Binder edits against a HEPN domain-containing protein

This site on a HEPN domain-containing protein asks a binder to cover a patch of aromatic and aliphatic side chains while accommodating both acidic and basic residues around it. Burying the patch is favorable, but burying a charge without a partner is costly. All structures and binding effects here come from computation, and none has been measured.

Target sequence: MFLLREEALDWLEEAKADLRRAEQMLEEGDYAISCFFSHQAVEKALKAIMIGLVRKRPPRTHDLTALYSEVESFLELPEEVRELLPEISQYYITSRYPNAGLRRPSLSFSRTQAERALEVAKRVVGRAGGALAAG

Starting binder sequence: GRPLTAEERKAYQKKLREYQDVYAHMLREYRKIMARIEAAPGSGESEENKRMDKFEAEFDKRVLNIAEAGIQATQAILAQ

Folding the sequences together gives this model.
Amino acid sequence: MFLLREEALDWLEEAKADLRRAEQMLEEGDYAISCFFSHQAVEKALKAIMIGLVRKRPPRTHDLTALYSEVESFLELPEEVRELLPEISQYYITSRYPNAGLRRPSLSFSRTQAERALEVAKRVVGRAGGALAAG
Amino acid sequence: GRPLTAEERKAYQKKLREYQDVYAHMLREYRKIMARIEAAPGSGESEENKRMDKFEAEFDKRVLNIAEAGIQATQAILAQ
């Protein structure tokens, strides 16, 4: 449907905006917030594929592995990216709160974690864009 | 201290725009969630969804505060 493709492209643009926010927060040293935006970029990219190619309404979920299982026949991801989806999926919750109140969120997340999450998010968003353009 | 160079001023202006974007985005998300939370009891939402809405609202508010502080700090630097 025309409306489904247009909506899918809108979700993809929102995913790209979240990539920019993740990069900015990484640069500022706000690693937890960077990880959150990386998670959101992946989630929106997967939902874009679900709408545009699978032709289904995405469920209200933040579980990236569940979302990927719904789109995997339309979106091929490298093994190293797939292996990191469970960890990044948890960032929706874990990025929001200090660990047991003993640390600040930025101290609970490393720069390395934020960099890795951003790289995965960039690859997912890029491949989703390619898949939507081909379809 | 010293006056900002043209390059430094440009970098801070970019940082200001980026914090303003995060603020505007999170404000829109916060308003959406608050509208859902303020919907009358009996909406049919699961208790899990209600808990998630509260977590999302608390997080969005925290990011708003961080972005607002970033805006204010960056504006102060640019005003020197």

The binder engages the site with two helices. Its first lies against target Arg21, Met25, Glu28 and Phe37, and its second against target Ile33, Phe36, Arg60, Tyr92 and Arg96. Each round edits the incumbent, the best design so far. Residues belong to the binder unless marked as the target's.

Round 1 tests Val22Asp in the first helix, where valine rests against target Arg21 and Phe37. Predicted affinity falls sharply, and the variant has no reliable placement on the target. Despite the nearby arginine, a carboxylate is probably too costly to bury beside an aromatic ring.

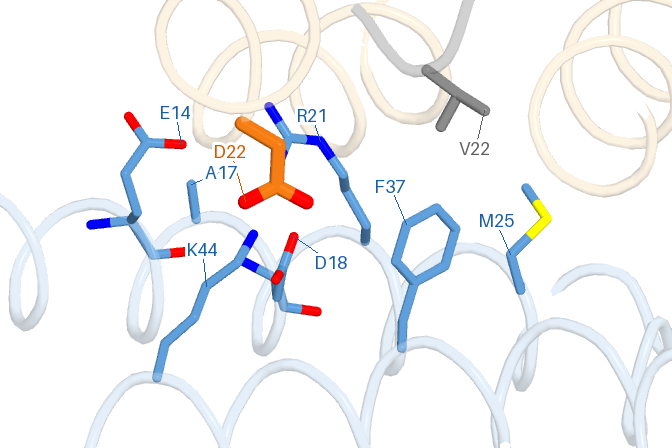
Val22Asp laid onto the earlier pose, with the old side chain gray, the new one orange and target residues, including Arg21 and Phe37, blue. Throughout, dashed lines are the polar contacts of just the one model drawn; the text goes by what most predictions agree on, which may be fewer bonds.

Round 2 combines Val22Gln + Phe55Gln, replacing the same valine and a second-helix ring that touches target Tyr97. The pair is expected to hurt badly. Both glutamines keep the old partners, but Glu56 loses its hydrogen bond and packing with target Tyr92. Amides may be poor substitutes for nonpolar surface here, though the two edits cannot be separated.

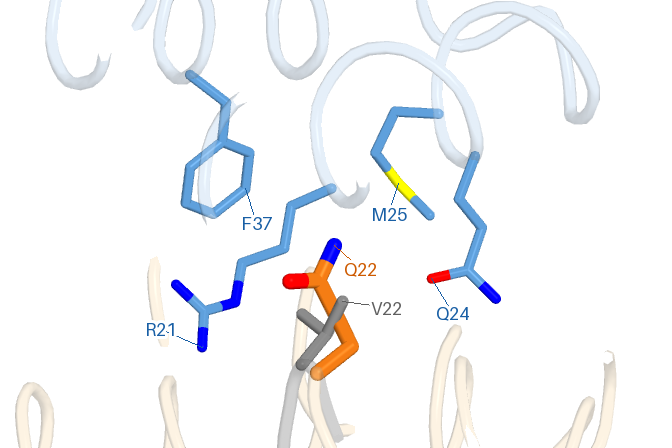
Val22Gln with target Arg21, Gln24, Met25 and Phe37.

In round 3, Glu58Trp replaces a second-helix residue that has no lasting contact with the target. The edit is predicted to be harmful. Tryptophan reaches target Tyr97 and Glu56 settles against target His62, but Glu56 leaves target Tyr92, and Arg62 loses its hydrogen bond to the backbone of target Arg96. The ring seems to disturb more than it adds.

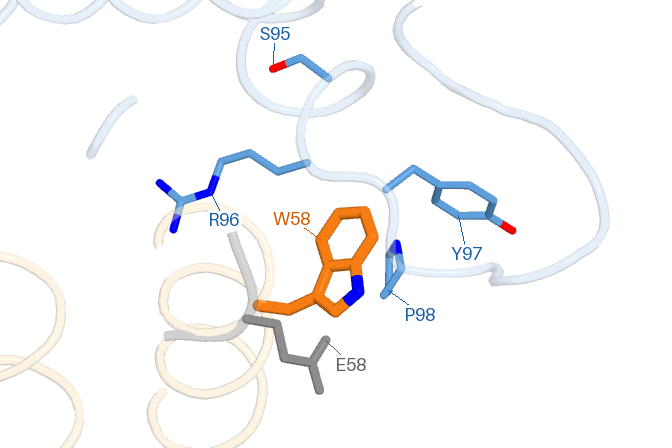
Glu58Trp with target Arg96, Tyr97 and Pro98.

Round 4 makes Ile66Met, further along the second helix, where isoleucine touches target Ile33. Predicted affinity rises, and this variant becomes the incumbent. Methionine lies against target Met25, while Phe55 gains contact with target Ile93 and Arg96. A longer, unbranched chain may let the helix seat more comfortably.

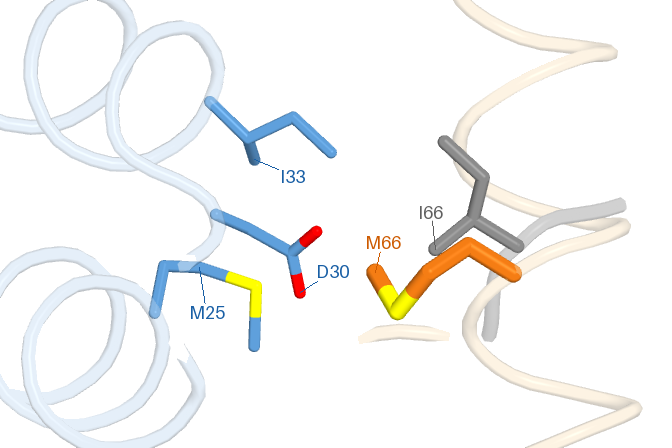
Ile66Met with target Met25, Asp30 and Ile33.

Round 5 tries Arg36Ile, removing a first-helix positive charge that sits near target Arg60. Predicted affinity falls steeply. Isoleucine finds no steady partner, Phe55 loses its recent gains, and Glu56 trades packing with target Tyr92 for a salt bridge to target Arg96. These changes in the other helix suggest that the arginine supports the binder's arrangement despite the apparent repulsion.

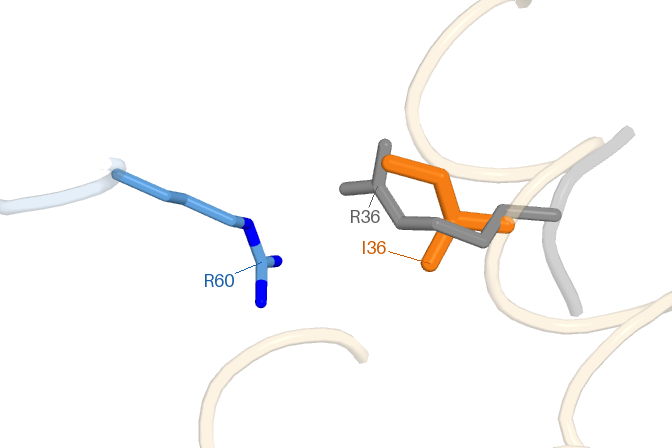
Arg36Ile with target Arg60.

His25Trp, in round 6, enlarges a first-helix ring that contacts target Arg21 and Phe37. This is predicted to be very harmful, and no dependable bound arrangement emerges. The space that holds histidine is probably too small for an indole.

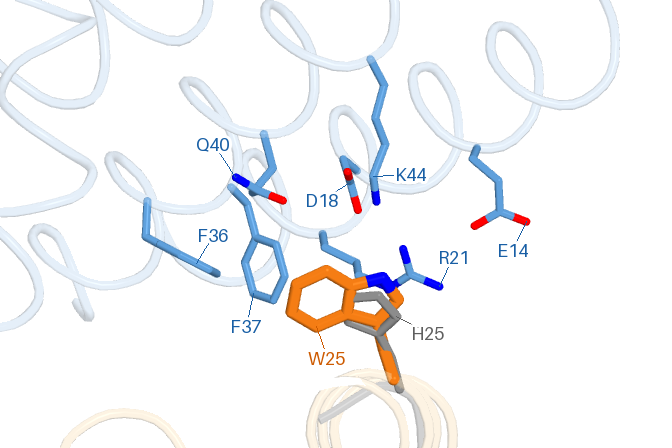
His25Trp with target Arg21, Phe36 and Phe37.

Round 7 introduces Asp21Asn, neutralizing the first-helix residue that forms a salt bridge with target Arg21. The edit is expected to hurt. Asparagine holds no contact, the bridge from Lys15 to target Glu28 disappears, and Met52 and Phe55 leave target Ile93. Since the two side chains are nearly the same shape, charge is probably what matters.

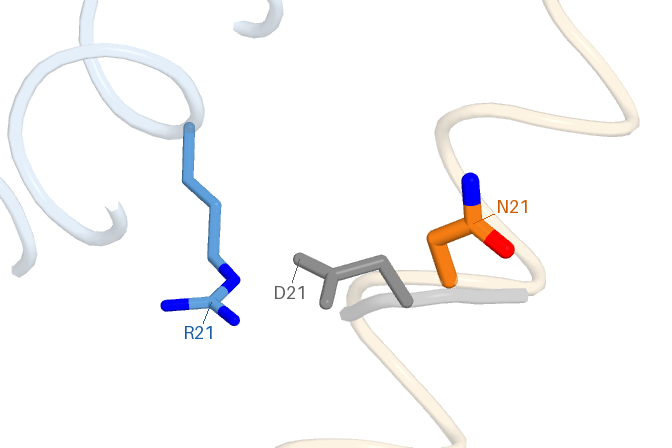
Asp21Asn with target Arg21.

Round 8 tests Arg28Lys, keeping the charge of a first-helix residue near target Arg21. Predicted affinity falls. Lysine has no regular partner, and although Glu56 gains a hydrogen bond to target His62, Phe55 parts from target Ile93 and Arg62 from target Pro98. The local contacts do not explain the preference for arginine.

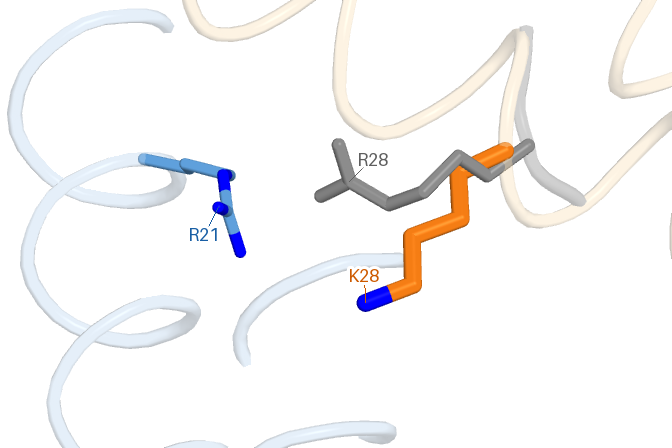
Arg28Lys with target Arg21.

In round 9, Phe59Met replaces a second-helix ring lying against target Phe36 and Arg96. The edit is predicted to be helpful and joins Met66 in the incumbent. The binder shifts, with Met59 touching target Tyr92 and Arg96 and making a backbone hydrogen bond to the latter. Lys14 takes over from Lys15 in the salt bridge to target Glu28, which now meets Glu18 in place of Tyr19, and Met52 leaves target Ile93. A flexible side chain may allow a better overall fit, even though two acids end up close together.

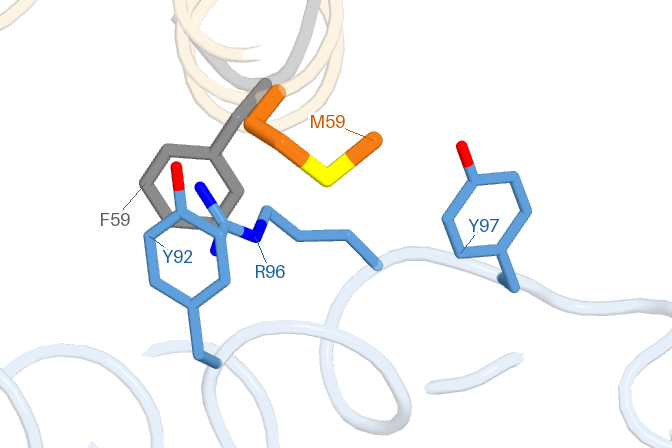
Phe59Met, with the old binder laid onto the new pose, beside target Tyr92, Arg96 and Tyr97.

Round 10 pairs Lys15Tyr + Glu18Leu in the first helix. Both old residues touch target Glu28, and Glu18 also meets target Gln24. Together the edits are expected to hurt. Tyrosine stays against target Glu28 and leucine contacts target Gln24 and Met25, but the Lys14 salt bridge is lost. Leaving the target's acid without that partner may outweigh the relief from repulsion.

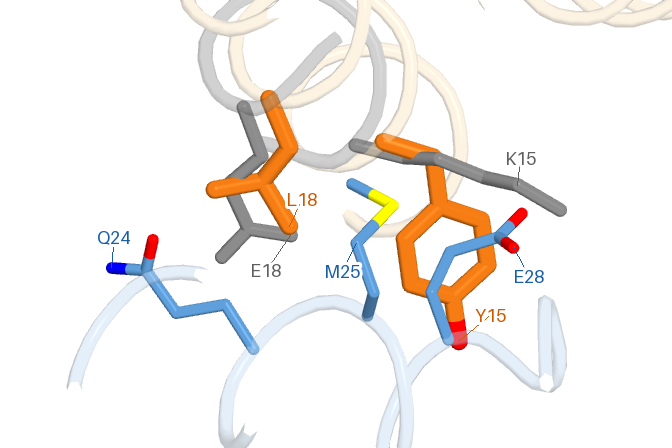
Lys15Tyr + Glu18Leu with target Gln24, Met25 and Glu28.

Round 11 makes Met52Gln, at a second-helix position resting on target Arg60. The edit is predicted to be harmless but brings no clear gain, so the incumbent stays. Glutamine keeps the contact, which apparently does not require a nonpolar side chain.

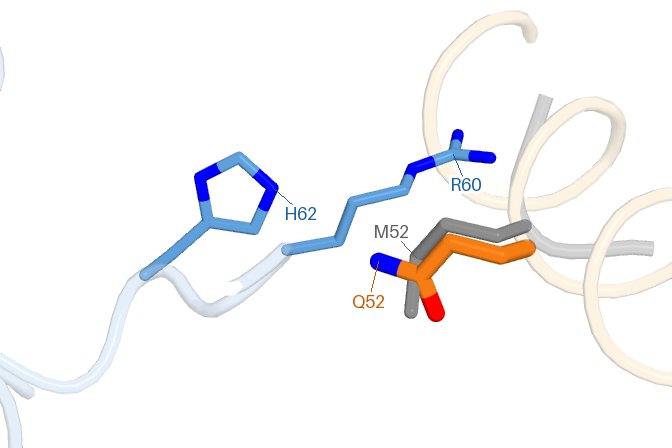
Met52Gln with target Arg60 and His62.

Glu18Asp, in round 12, shortens the acid lying against target Gln24 and Glu28. Predicted affinity falls sharply, and the binder cannot be placed with confidence. Aspartate may keep the repulsion while giving up the packing that a longer chain provides.

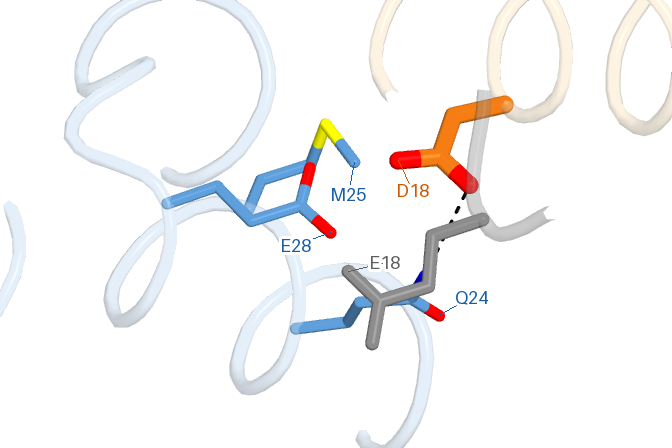
Glu18Asp with target Gln24, Met25 and Glu28.

Round 13 tries Glu18Asp + Arg28Met, combining that shortening with removal of the positive charge near target Arg21. The pair is predicted to be very harmful, again with no convincing bound structure. Glu18Asp alone is enough to do this, so the round says little about methionine at position 28.

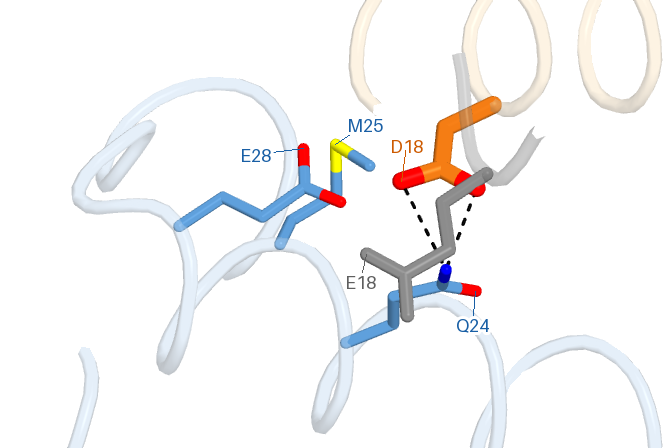
Glu18Asp beside target Gln24, Met25 and Glu28.

Round 14 tests Met26Arg, where the first helix covers target Phe36 and Phe37. The edit is expected to hurt greatly and leaves the binder's position uncertain. A charge pressed onto this aromatic patch probably loses its water with little in return.

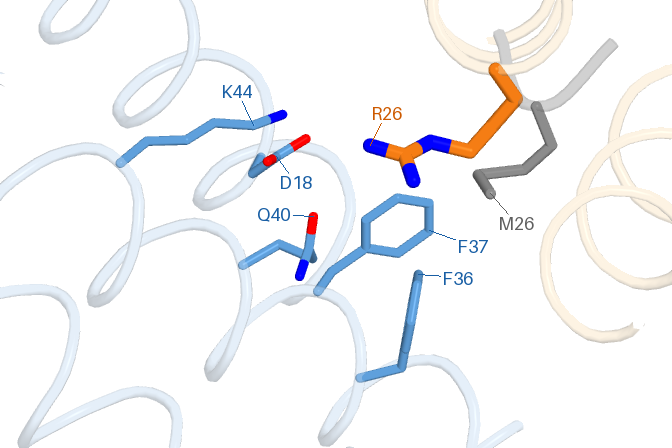
Met26Arg with target Phe36, Phe37 and Lys44.

In round 15, Met26Trp + Met59Ser replaces both that methionine and the one against target Tyr92 and Arg96. Predicted affinity falls a long way, and no trustworthy pose results. Crowding by tryptophan, lost packing with serine, or both could be responsible.

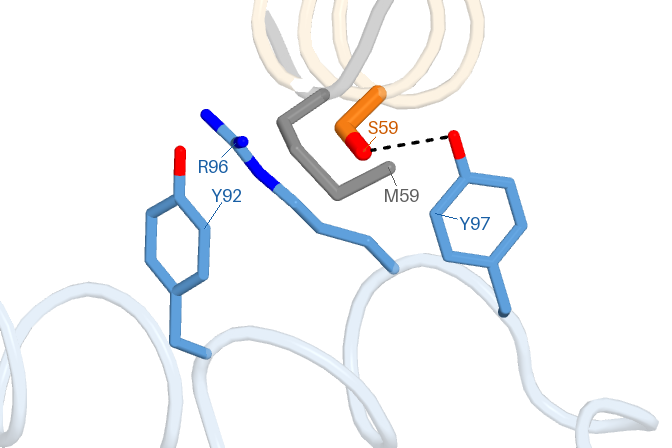
Met59Ser with target Tyr92, Arg96 and Tyr97.

Round 16 combines Glu18Arg + Met59Val, reversing the charge beside target Gln24 and Glu28 and shortening the side chain against target Tyr92 and Arg96. Predicted affinity rises, and both edits enter the incumbent. Arg18 keeps the old packing and forms salt bridges with target Glu27 and Glu28, while Val59 retains only target Tyr92. The Lys14 bridge goes, as does contact between Arg62 and target Tyr97. Turning repulsion into attraction is a plausible reason for the gain, but neither edit is tested alone.

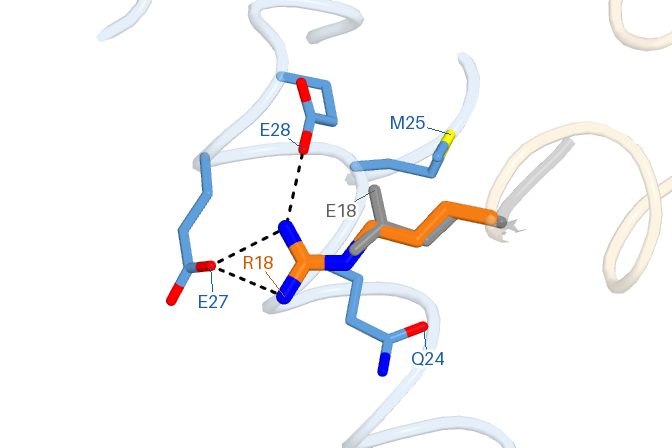
Glu18Arg with target Gln24, Glu27 and Glu28.

Round 17 makes Asp53Glu, lengthening the second-helix acid that pairs with target Arg60. Predicted affinity is essentially unchanged, and the incumbent stays. Glutamate keeps the salt bridge and adds packing against the arginine, suggesting that either length serves.

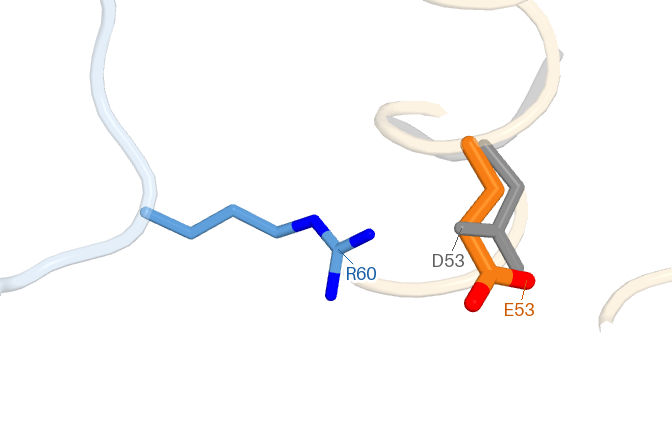
Asp53Glu with target Arg60.

The best design overall is the round 16 variant, which carries Glu18Arg + Phe59Val + Ile66Met relative to the start. Its predicted affinity is far above that of the starting binder, and its interface is modelled with confidence.

Final binder sequence: GRPLTAEERKAYQKKLRRYQDVYAHMLREYRKIMARIEAAPGSGESEENKRMDKFEAEVDKRVLNMAEAGIQATQAILAQ

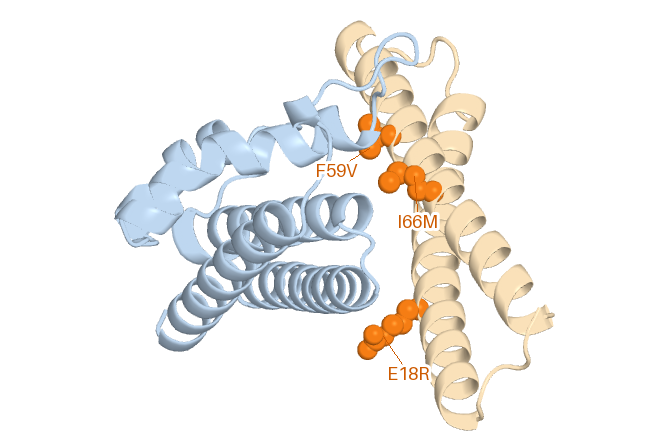
The whole final complex, with the target pale blue, the binder pale orange and the side chains that differ from the start as orange spheres.

The predictions favor moderately sized, uncharged side chains over the target's nonpolar patch. On the first helix, Val22, His25 and Met26 gather around target Phe37, and Tyr19 touches target Met25 and Ile33 while hydrogen bonding to target Asp30. On the second, Phe55 and Val59 meet target Tyr92, Val63 covers target Phe36, and Met66 lies against target Ala32 and Ile33. Methionine is favored over isoleucine at position 66 and over phenylalanine at position 59, where valine also serves alongside Arg18.

Around the patch, the predictions favor complementary charges: Arg18 for target Glu27 and Glu28, Asp21 for target Arg21, and Glu56 with either acid at position 53 for target Arg60. Position 52 accepts methionine or glutamine. They argue against aspartate at positions 18 and 22, tryptophan at 25 and 58, and arginine at 26. They also favor keeping Arg28 and Arg36, which sit near target arginines yet fare better than the replacements tried.